# Mutating an antibody Fv against a DUF4304 protein

The target is a DUF4304 domain-containing protein from Bacteroidota.

Target sequence: MDLTFEKRWRNLLKRMEQRFEAPVDLNGLVFLVGVQELGQHARAFKKDEKVNLMHIGICVLLLPYGYYRELGRDADGWPHFERDRELPPLTGKEQERLMKEALLDYFER

Starting Fv, numbered sequentially along each chain: VH: QVQLVQSGAEVKKPGSSVKVSCKASGYFFNQLDAHWVRQAPGQGLEWMGEILFFDGDADYNQRFKGRVTITADESTSTAYMELSSLRSEDTAVYYCARPHVDLPTALHIWGQGTLVTVSS VL: DIVMTQTPLSLSVTPGQPASISCRSSQSLVNSNGKNLLHWYLQKPGQSPQLLIYEASNRASGVPDRFSGSGSGTDFTLKISRVEAEDVGVYYCMQSLDGPLTFGQGTKLEIK

In silico complex, binder last:
Amino acid sequence: MDLTFEKRWRNLLKRMEQRFEAPVDLNGLVFLVGVQELGQHARAFKKDEKVNLMHIGICVLLLPYGYYRELGRDADGWPHFERDRELPPLTGKEQERLMKEALLDYFER
Amino acid sequence: QVQLVQSGAEVKKPGSSVKVSCKASGYFFNQLDAHWVRQAPGQGLEWMGEILFFDGDADYNQRFKGRVTITADESTSTAYMELSSLRSEDTAVYYCARPHVDLPTALHIWGQGTLVTVSS
Amino acid sequence: DIVMTQTPLSLSVTPGQPASISCRSSQSLVNSNGKNLLHWYLQKPGQSPQLLIYEASNRASGVPDRFSGSGSGTDFTLKISRVEAEDVGVYYCMQSLDGPLTFGQGTKLEIK
């Protein structure tokens, strides 16, 4: 067990829970990455937009790992991505670790 | 390999309810929505509704309004569909389906189906 | 609701010959990004549906290149260049542009 990793993760969650004044989990942070990358003013999102924001968050988080590349933005300002490399056959626990590492990298700088 | 594993077949009496589960195995991206589709014997496919795991936001086909409830448990990667006030015409195979992370507009991954038989 | 109409409803094909299935929607399936949100599924006997073609013309992973999709707006076509015995089953088109999601009636493909 990497105790330093788990402490960084819990500190990130705590910081984001204070910022949002609500509980936040891994998927909530992925969603936030999508919203940040869209860069629009604060607003309510429709269900299809929330699905797109989750996808954007995943793609952005996995860019530094080489899994996705940017295709640019459409006329409405939404970024688009293409998968550049096969995702490895990870267990659910390994995928969770990968996404936590990507989120720490994203939010720590 | 990504798999959707559904709960087993059920035999129900008219007027009762059924709850079918659908668990993602080997599938991390729980932020995607889950859909329920049914197929009566010898019939086509009928969309029942969907739920977004992220916030529990659900939409239903009006044909089932008031009888269907779709829920999700993000911590277990499991979606549920409950159909109440069962009738014989509700006898069908019930499928869950989910998009792949790269194909958010299509139902890429399907469960094995759950036969629900409603008989007197 | 967007109505999806498939023709023919039944198709009997000699192995090695081509097959073609039409799908029409009651309204355009083009989204704001210019994509046709029309998808094709095959349900083999005793199996769950499987995705063949997404967004009108893109083959899903693992789908043989003898399957192709074309069309735009309201008119779409699935083609099988050379039908094989394993292609038997029921083919469905589905739209994902607007809720409720709706399927065509299905086209049953059989081997002569």

All structures and binding effects described here are computed predictions rather than measurements.

## Heavy D102T

Heavy D102T is predicted to weaken binding greatly relative to the starting design, the first reference. In CDR-H3, heavy Asp102 forms a salt bridge with target Arg83 and a hydrogen bond with target Tyr68. Threonine lacks the charge for that bridge, but the candidate cannot be placed reliably, so its contacts are unknown.

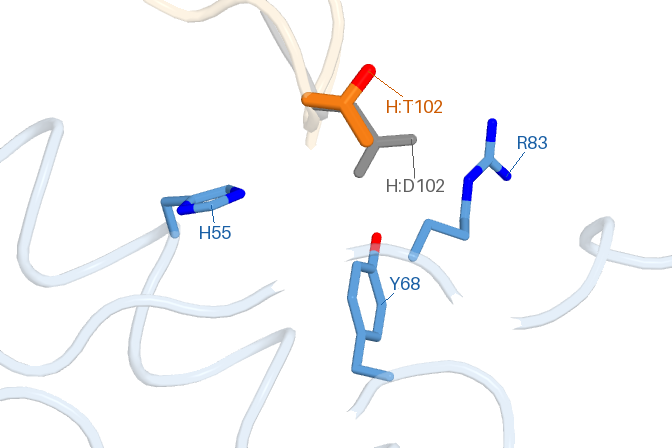
Heavy D102T is overlaid on the earlier pose, with the old side chain gray, the new one orange, and target His55, Tyr68 and Arg83 blue. Dashes in these pictures mark polar contacts in a single prediction; the text counts only contacts that most of the models share.

## Heavy Q31N

Heavy Q31N leaves predicted binding about the same and is not kept. This CDR-H1 glutamine has no consistent partner, and the shorter asparagine only grazes target Asn27.

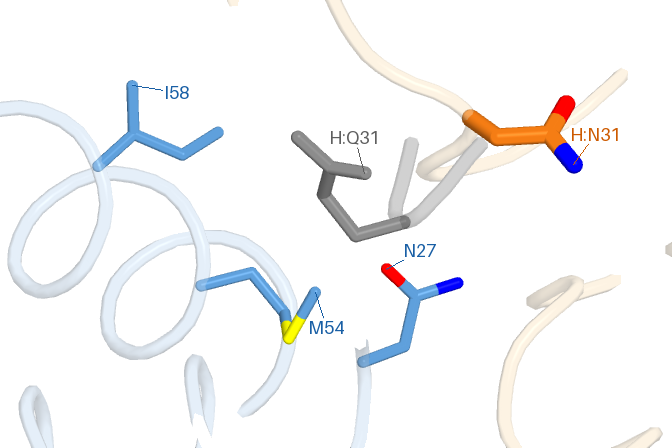
Heavy Q31N is shown with target Asn27, Met54 and Ile58.

## Heavy P104L

Heavy P104L is predicted to strengthen binding and becomes the reference. The CDR-H3 proline only brushes target Val51, whereas leucine rests against both Val51 and His55, probably because its longer nonpolar side chain covers more of that helix. Elsewhere, heavy Tyr27, Phe29 and Leu52 gain contacts with target Gln95, Leu62 and Lys47, respectively.

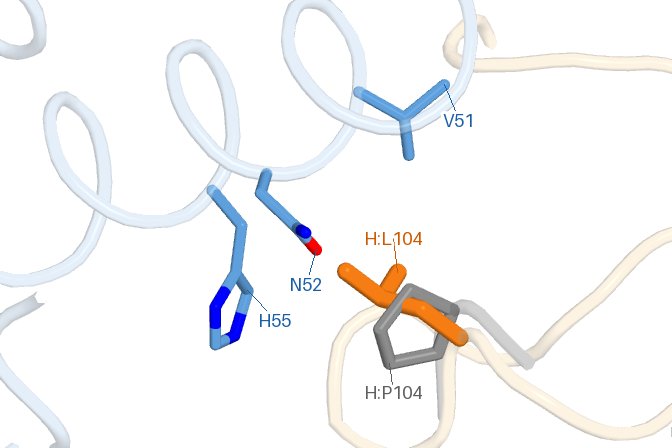
Heavy P104L is shown with target Val51, Asn52 and His55.

## Heavy F54I

Heavy F54I comes out level in the prediction, so the reference stands. In CDR-H2, phenylalanine contacts target Asn27, Phe31 and Met54, while the smaller isoleucine retains only Phe31. Added packing of heavy Asp55 against target Lys50 and heavy Val101 against target Ile58 may compensate.

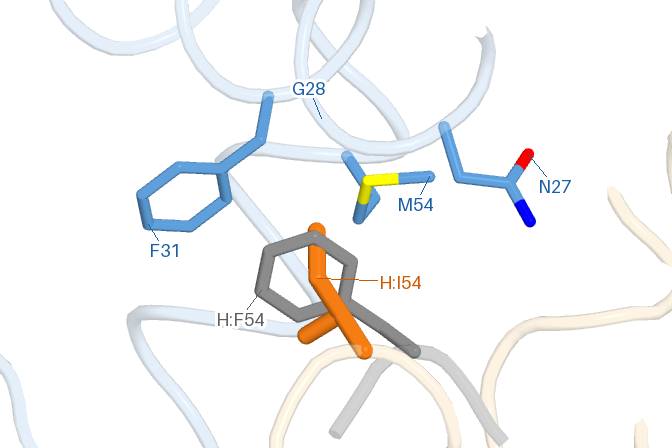
Heavy F54I is shown with target Asn27, Phe31 and Met54.

## Heavy D102Q

Heavy D102Q underperforms in silico and is dropped. Glutamine stays against target Tyr68 and Arg83 and hydrogen-bonds to the backbone of target Leu87, but gives up the salt bridge and the Tyr68 hydrogen bond. Heavy Phe29 and Val101 also lose contacts. The extra reach apparently does not make up for the missing charge.

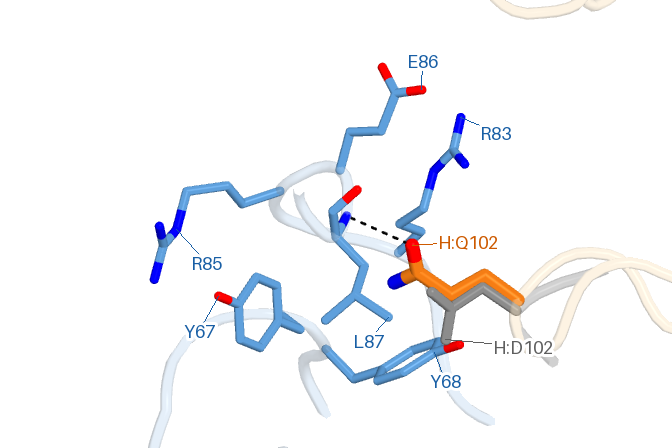
Heavy D102Q is shown near target Tyr68, Arg83 and Leu87, with the old binder overlaid on the new pose.

## Heavy D33N

With heavy D33N, the candidate is more likely to bind, by the model, and becomes the reference. Both side chains at this CDR-H1 position merely skim target Val51, so the contacts do not explain the gain. A neutral amide may be easier to accommodate beside a nonpolar surface.

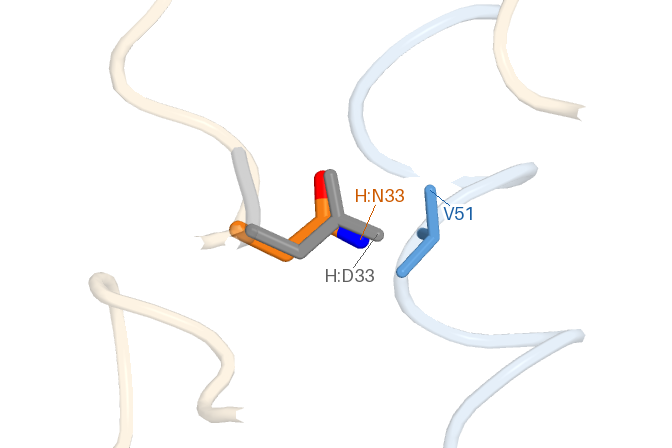
Heavy D33N is shown with target Val51.

## Heavy F54I + heavy A58T + light S32K

Heavy F54I + heavy A58T + light S32K comes out ahead in the prediction, and all three mutations are carried forward. In CDR-L1, light Lys32 forms a salt bridge with Asp76 in a target loop, where serine had no stable contact. Heavy Ile54 lies against target Asn27 instead of Phe31, Lys50 and Met54, and heavy position 58 remains at the fringe of target Lys47.

The salt bridge to that lysine passes from heavy Asp57 to heavy Glu50. The new light-chain charge pair is a plausible contributor, especially as F54I alone is neutral on an earlier reference, but no candidate isolates it.

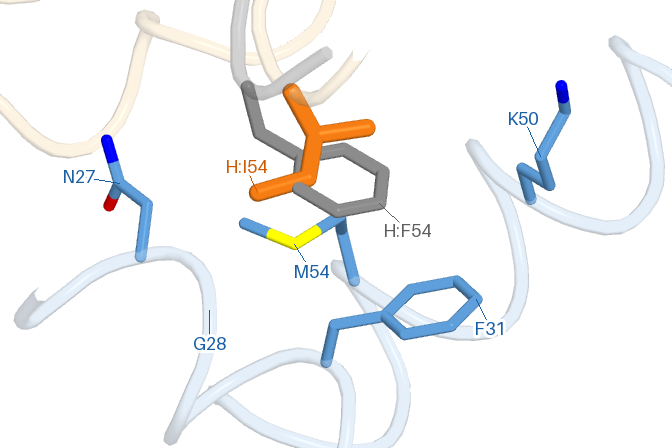
Heavy F54I is shown with target Asn27, Phe31, Lys50 and Met54.

## Heavy G26A + F28L + L104Y

Heavy G26A + F28L + L104Y is predicted to weaken binding and is set aside. Heavy Leu28 adds packing with target Leu26 and Met99, and heavy Tyr104 adds a hydrogen bond to target Asn52. However, heavy Ala26 loses glycine's backbone hydrogen bond to target Gln95. CDR-H1 may need glycine's flexibility, though any of the mutations could be responsible.

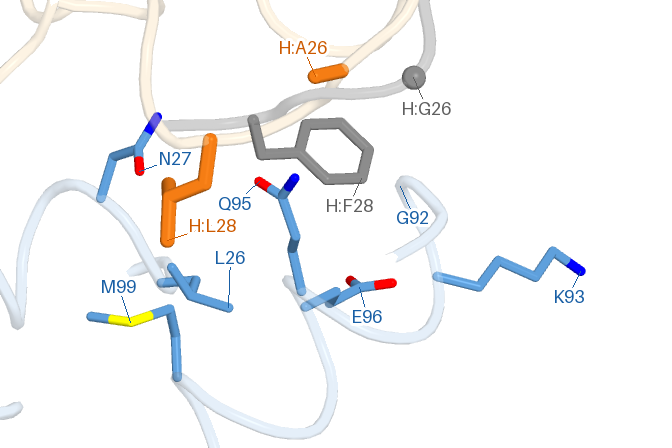
Heavy F28L + G26A is shown with target Leu26, Gln95 and Met99.

## Heavy D55Y

Heavy D55Y falls far behind in the prediction. The CDR-H2 aspartate forms a salt bridge with target Lys50, while tyrosine leans on target Phe31 instead. An aromatic contact seems a poor exchange for that charge pair.

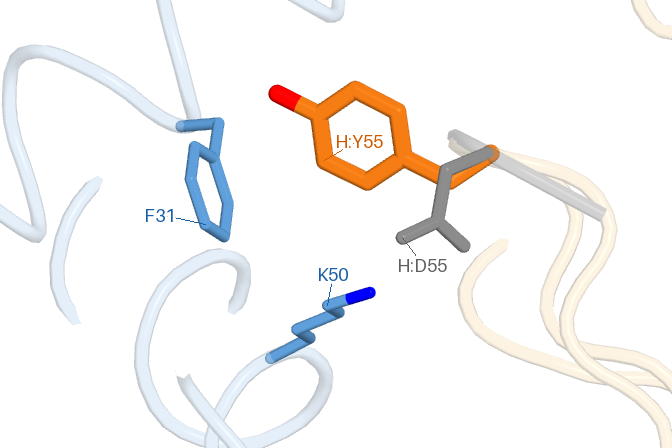
Heavy D55Y is shown with target Phe31 and Lys50.

## Heavy D102N

Heavy D102N is much less likely to bind, by the model. Asparagine nearly matches aspartate in shape and keeps both the hydrogen bond to target Tyr68 and the contact with target Arg83. It loses the salt bridge and the packing against Tyr68. So conservative a mutation suggests that the negative charge itself matters.

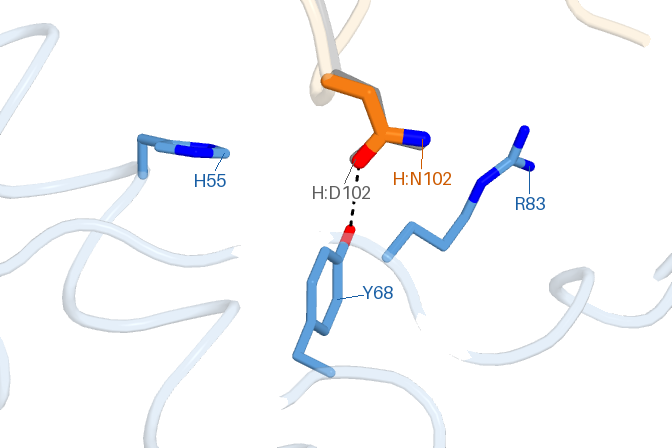
Heavy D102N is shown with target His55, Tyr68 and Arg83.

## Heavy F28Q + I54R + V101Y

Heavy F28Q + I54R + V101Y underperforms severely in silico. Heavy Gln28 loses the backbone hydrogen bond to target Gln95, and heavy Arg54 exchanges packing against target Asn27 for a glancing contact with Gly28. Heavy Tyr101 reaches target Arg83 and Leu87, abandoning valine's contact with Ile58 and backbone hydrogen bond to His55. The bulky ring may crowd heavy Asp102, which loses packing against target Arg83, but the effects cannot be separated.

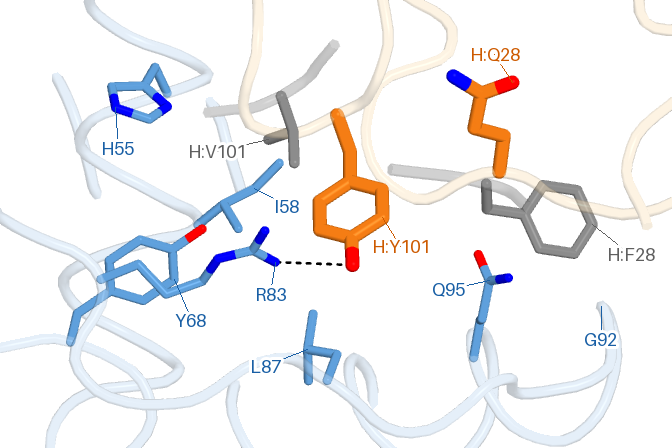
Heavy V101Y + F28Q is shown with target His55, Ile58, Arg83, Leu87 and Gln95.

## Heavy D102Y

Heavy D102Y is predicted to weaken binding sharply. The ring lies against target Tyr68, Arg83 and Leu87 but makes neither aspartate's salt bridge nor its hydrogen bond. Even with added packing from heavy Phe28 and Ile54, surface contact again appears unable to replace the carboxylate.

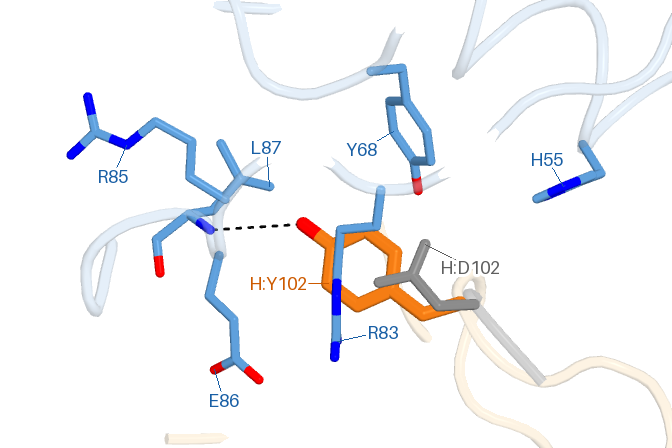
Heavy D102Y is shown with target Tyr68, Arg83 and Leu87.

## Heavy Y27L + L32I + L52Q

Heavy Y27L + L32I + L52Q comes out far behind in the prediction. Heavy Leu27 hardly reaches target Gln95, against which tyrosine rests, while heavy Ile32 preserves contact with target Val51 and Met54. Heavy Gln52 keeps leucine's partners and adds a hydrogen bond to the backbone of target Lys47, but heavy Glu50 loses its salt bridge to that lysine. These losses, or a polar amide beside Val51, could account for the decline.

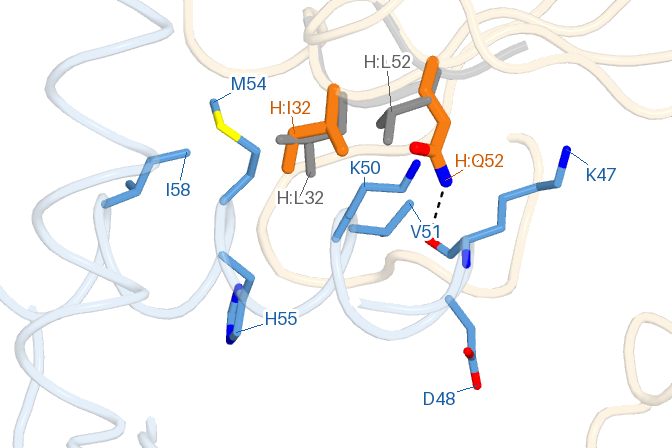
Heavy L52Q + L32I is shown with target Lys47, Lys50, Val51 and Met54.

## Light N33Q

Light N33Q performs about as well as the reference in silico and is not adopted. The longer CDR-L1 side chain turns marginal contacts into a hydrogen bond with target Asp74 and packing against target His80. The cost of ordering a flexible glutamine may cancel the benefit.

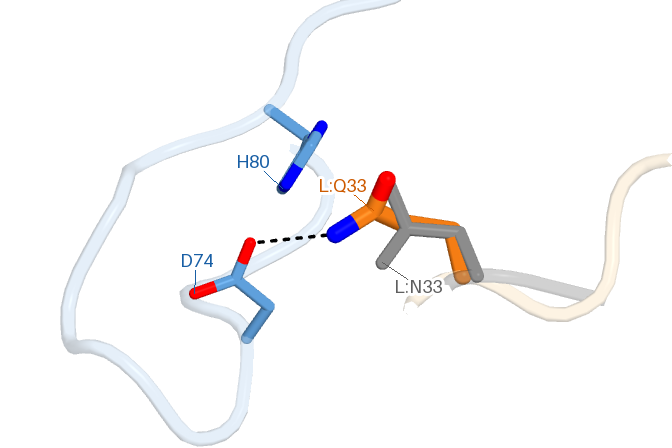
Light N33Q is shown with target Asp74 and His80.

## Heavy F29H + light K32R + light N33G

Heavy F29H + light K32R + light N33G is less likely to bind, by the model. Heavy Phe29 nestles among target Ile58, Leu62, Leu87, Gln95 and Met99, a largely nonpolar patch where the more polar histidine finds no lasting contact. Light Arg32 loses the salt bridge to target Asp76 despite keeping its charge, and light Gly33 gives up faint contacts with target Asp74 and His80. The lost packing and bridge may both contribute.

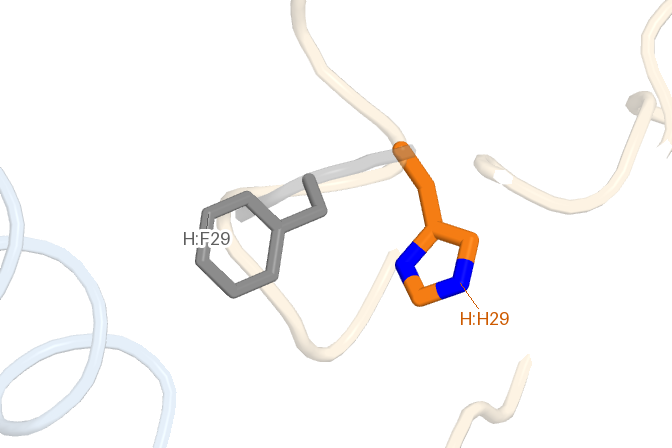
Heavy F29H is shown with the old binder overlaid on the new pose and no target residue near enough to draw.

## Heavy F28I + Q31G + V101P

Heavy F28I + Q31G + V101P is predicted to weaken binding greatly. Heavy Ile28 loses the backbone hydrogen bond to target Gln95, and heavy Gly31 lacks the hydrogen bond that glutamine makes to target Asn27 in this reference. Heavy Pro101 keeps the backbone bond to target His55 but no longer rests against Ile58. The damage may be spread across both loops.

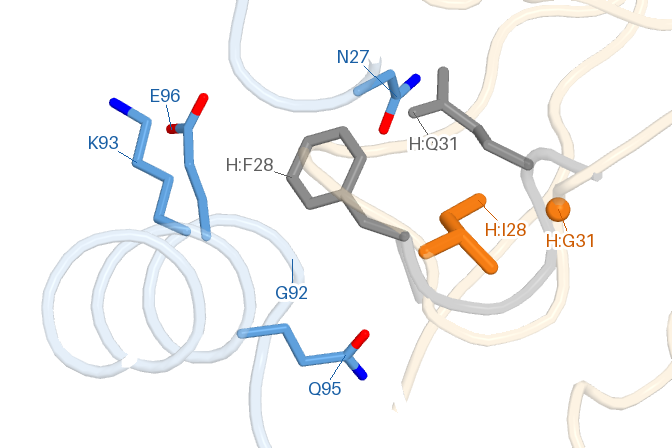
Heavy F28I + Q31G is shown with target Asn27, Gly92 and Gln95.

## The final design and what the target favors

The best design carries heavy D33N + F54I + A58T + P104L and light S32K. It comes out far ahead of the start in the prediction, with moderate confidence in the modelled interface.

Final sequence: VH: QVQLVQSGAEVKKPGSSVKVSCKASGYFFNQLNAHWVRQAPGQGLEWMGEILFIDGDTDYNQRFKGRVTITADESTSTAYMELSSLRSEDTAVYYCARPHVDLLTALHIWGQGTLVTVSS VL: DIVMTQTPLSLSVTPGQPASISCRSSQSLVNKNGKNLLHWYLQKPGQSPQLLIYEASNRASGVPDRFSGSGSGTDFTLKISRVEAEDVGVYYCMQSLDGPLTFGQGTKLEIK

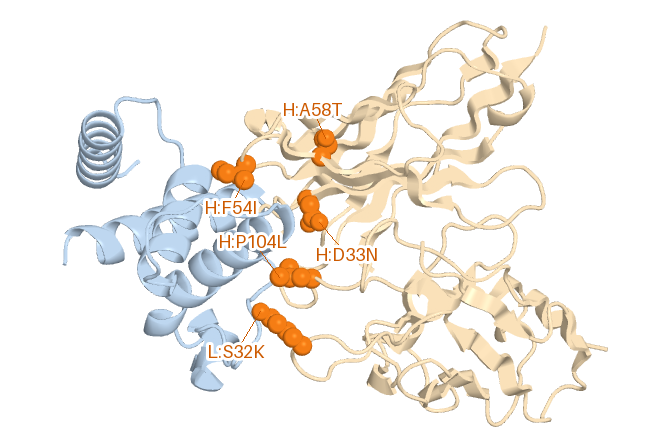
The final complex shows the target in pale blue, the binder in pale orange and the mutated side chains as orange spheres.

The predictions favor acidic side chains facing the target's basic residues. The clearest cases are heavy Asp102 with target Arg83 and heavy Asp55 with target Lys50. Heavy Glu50 and Asp59 also pair with target Lys47, while light Lys32 meets target Asp76.

Along the target's helices, nonpolar side chains are favored: heavy Leu104 against target Val51 and His55, with neutral Asn33 nearby on the heavy chain. Combined mutations suggest, less directly, keeping heavy Phe29, Leu52 and Val101, along with the CDR-H1 backbone hydrogen bonds to target Gln95. Heavy positions 31 and 54 and light position 33 tolerate conservative mutations.

Above all, the predictions argue against trading the salt bridges of heavy Asp102 and Asp55 for neutral or aromatic side chains, even when the replacement touches more of the target.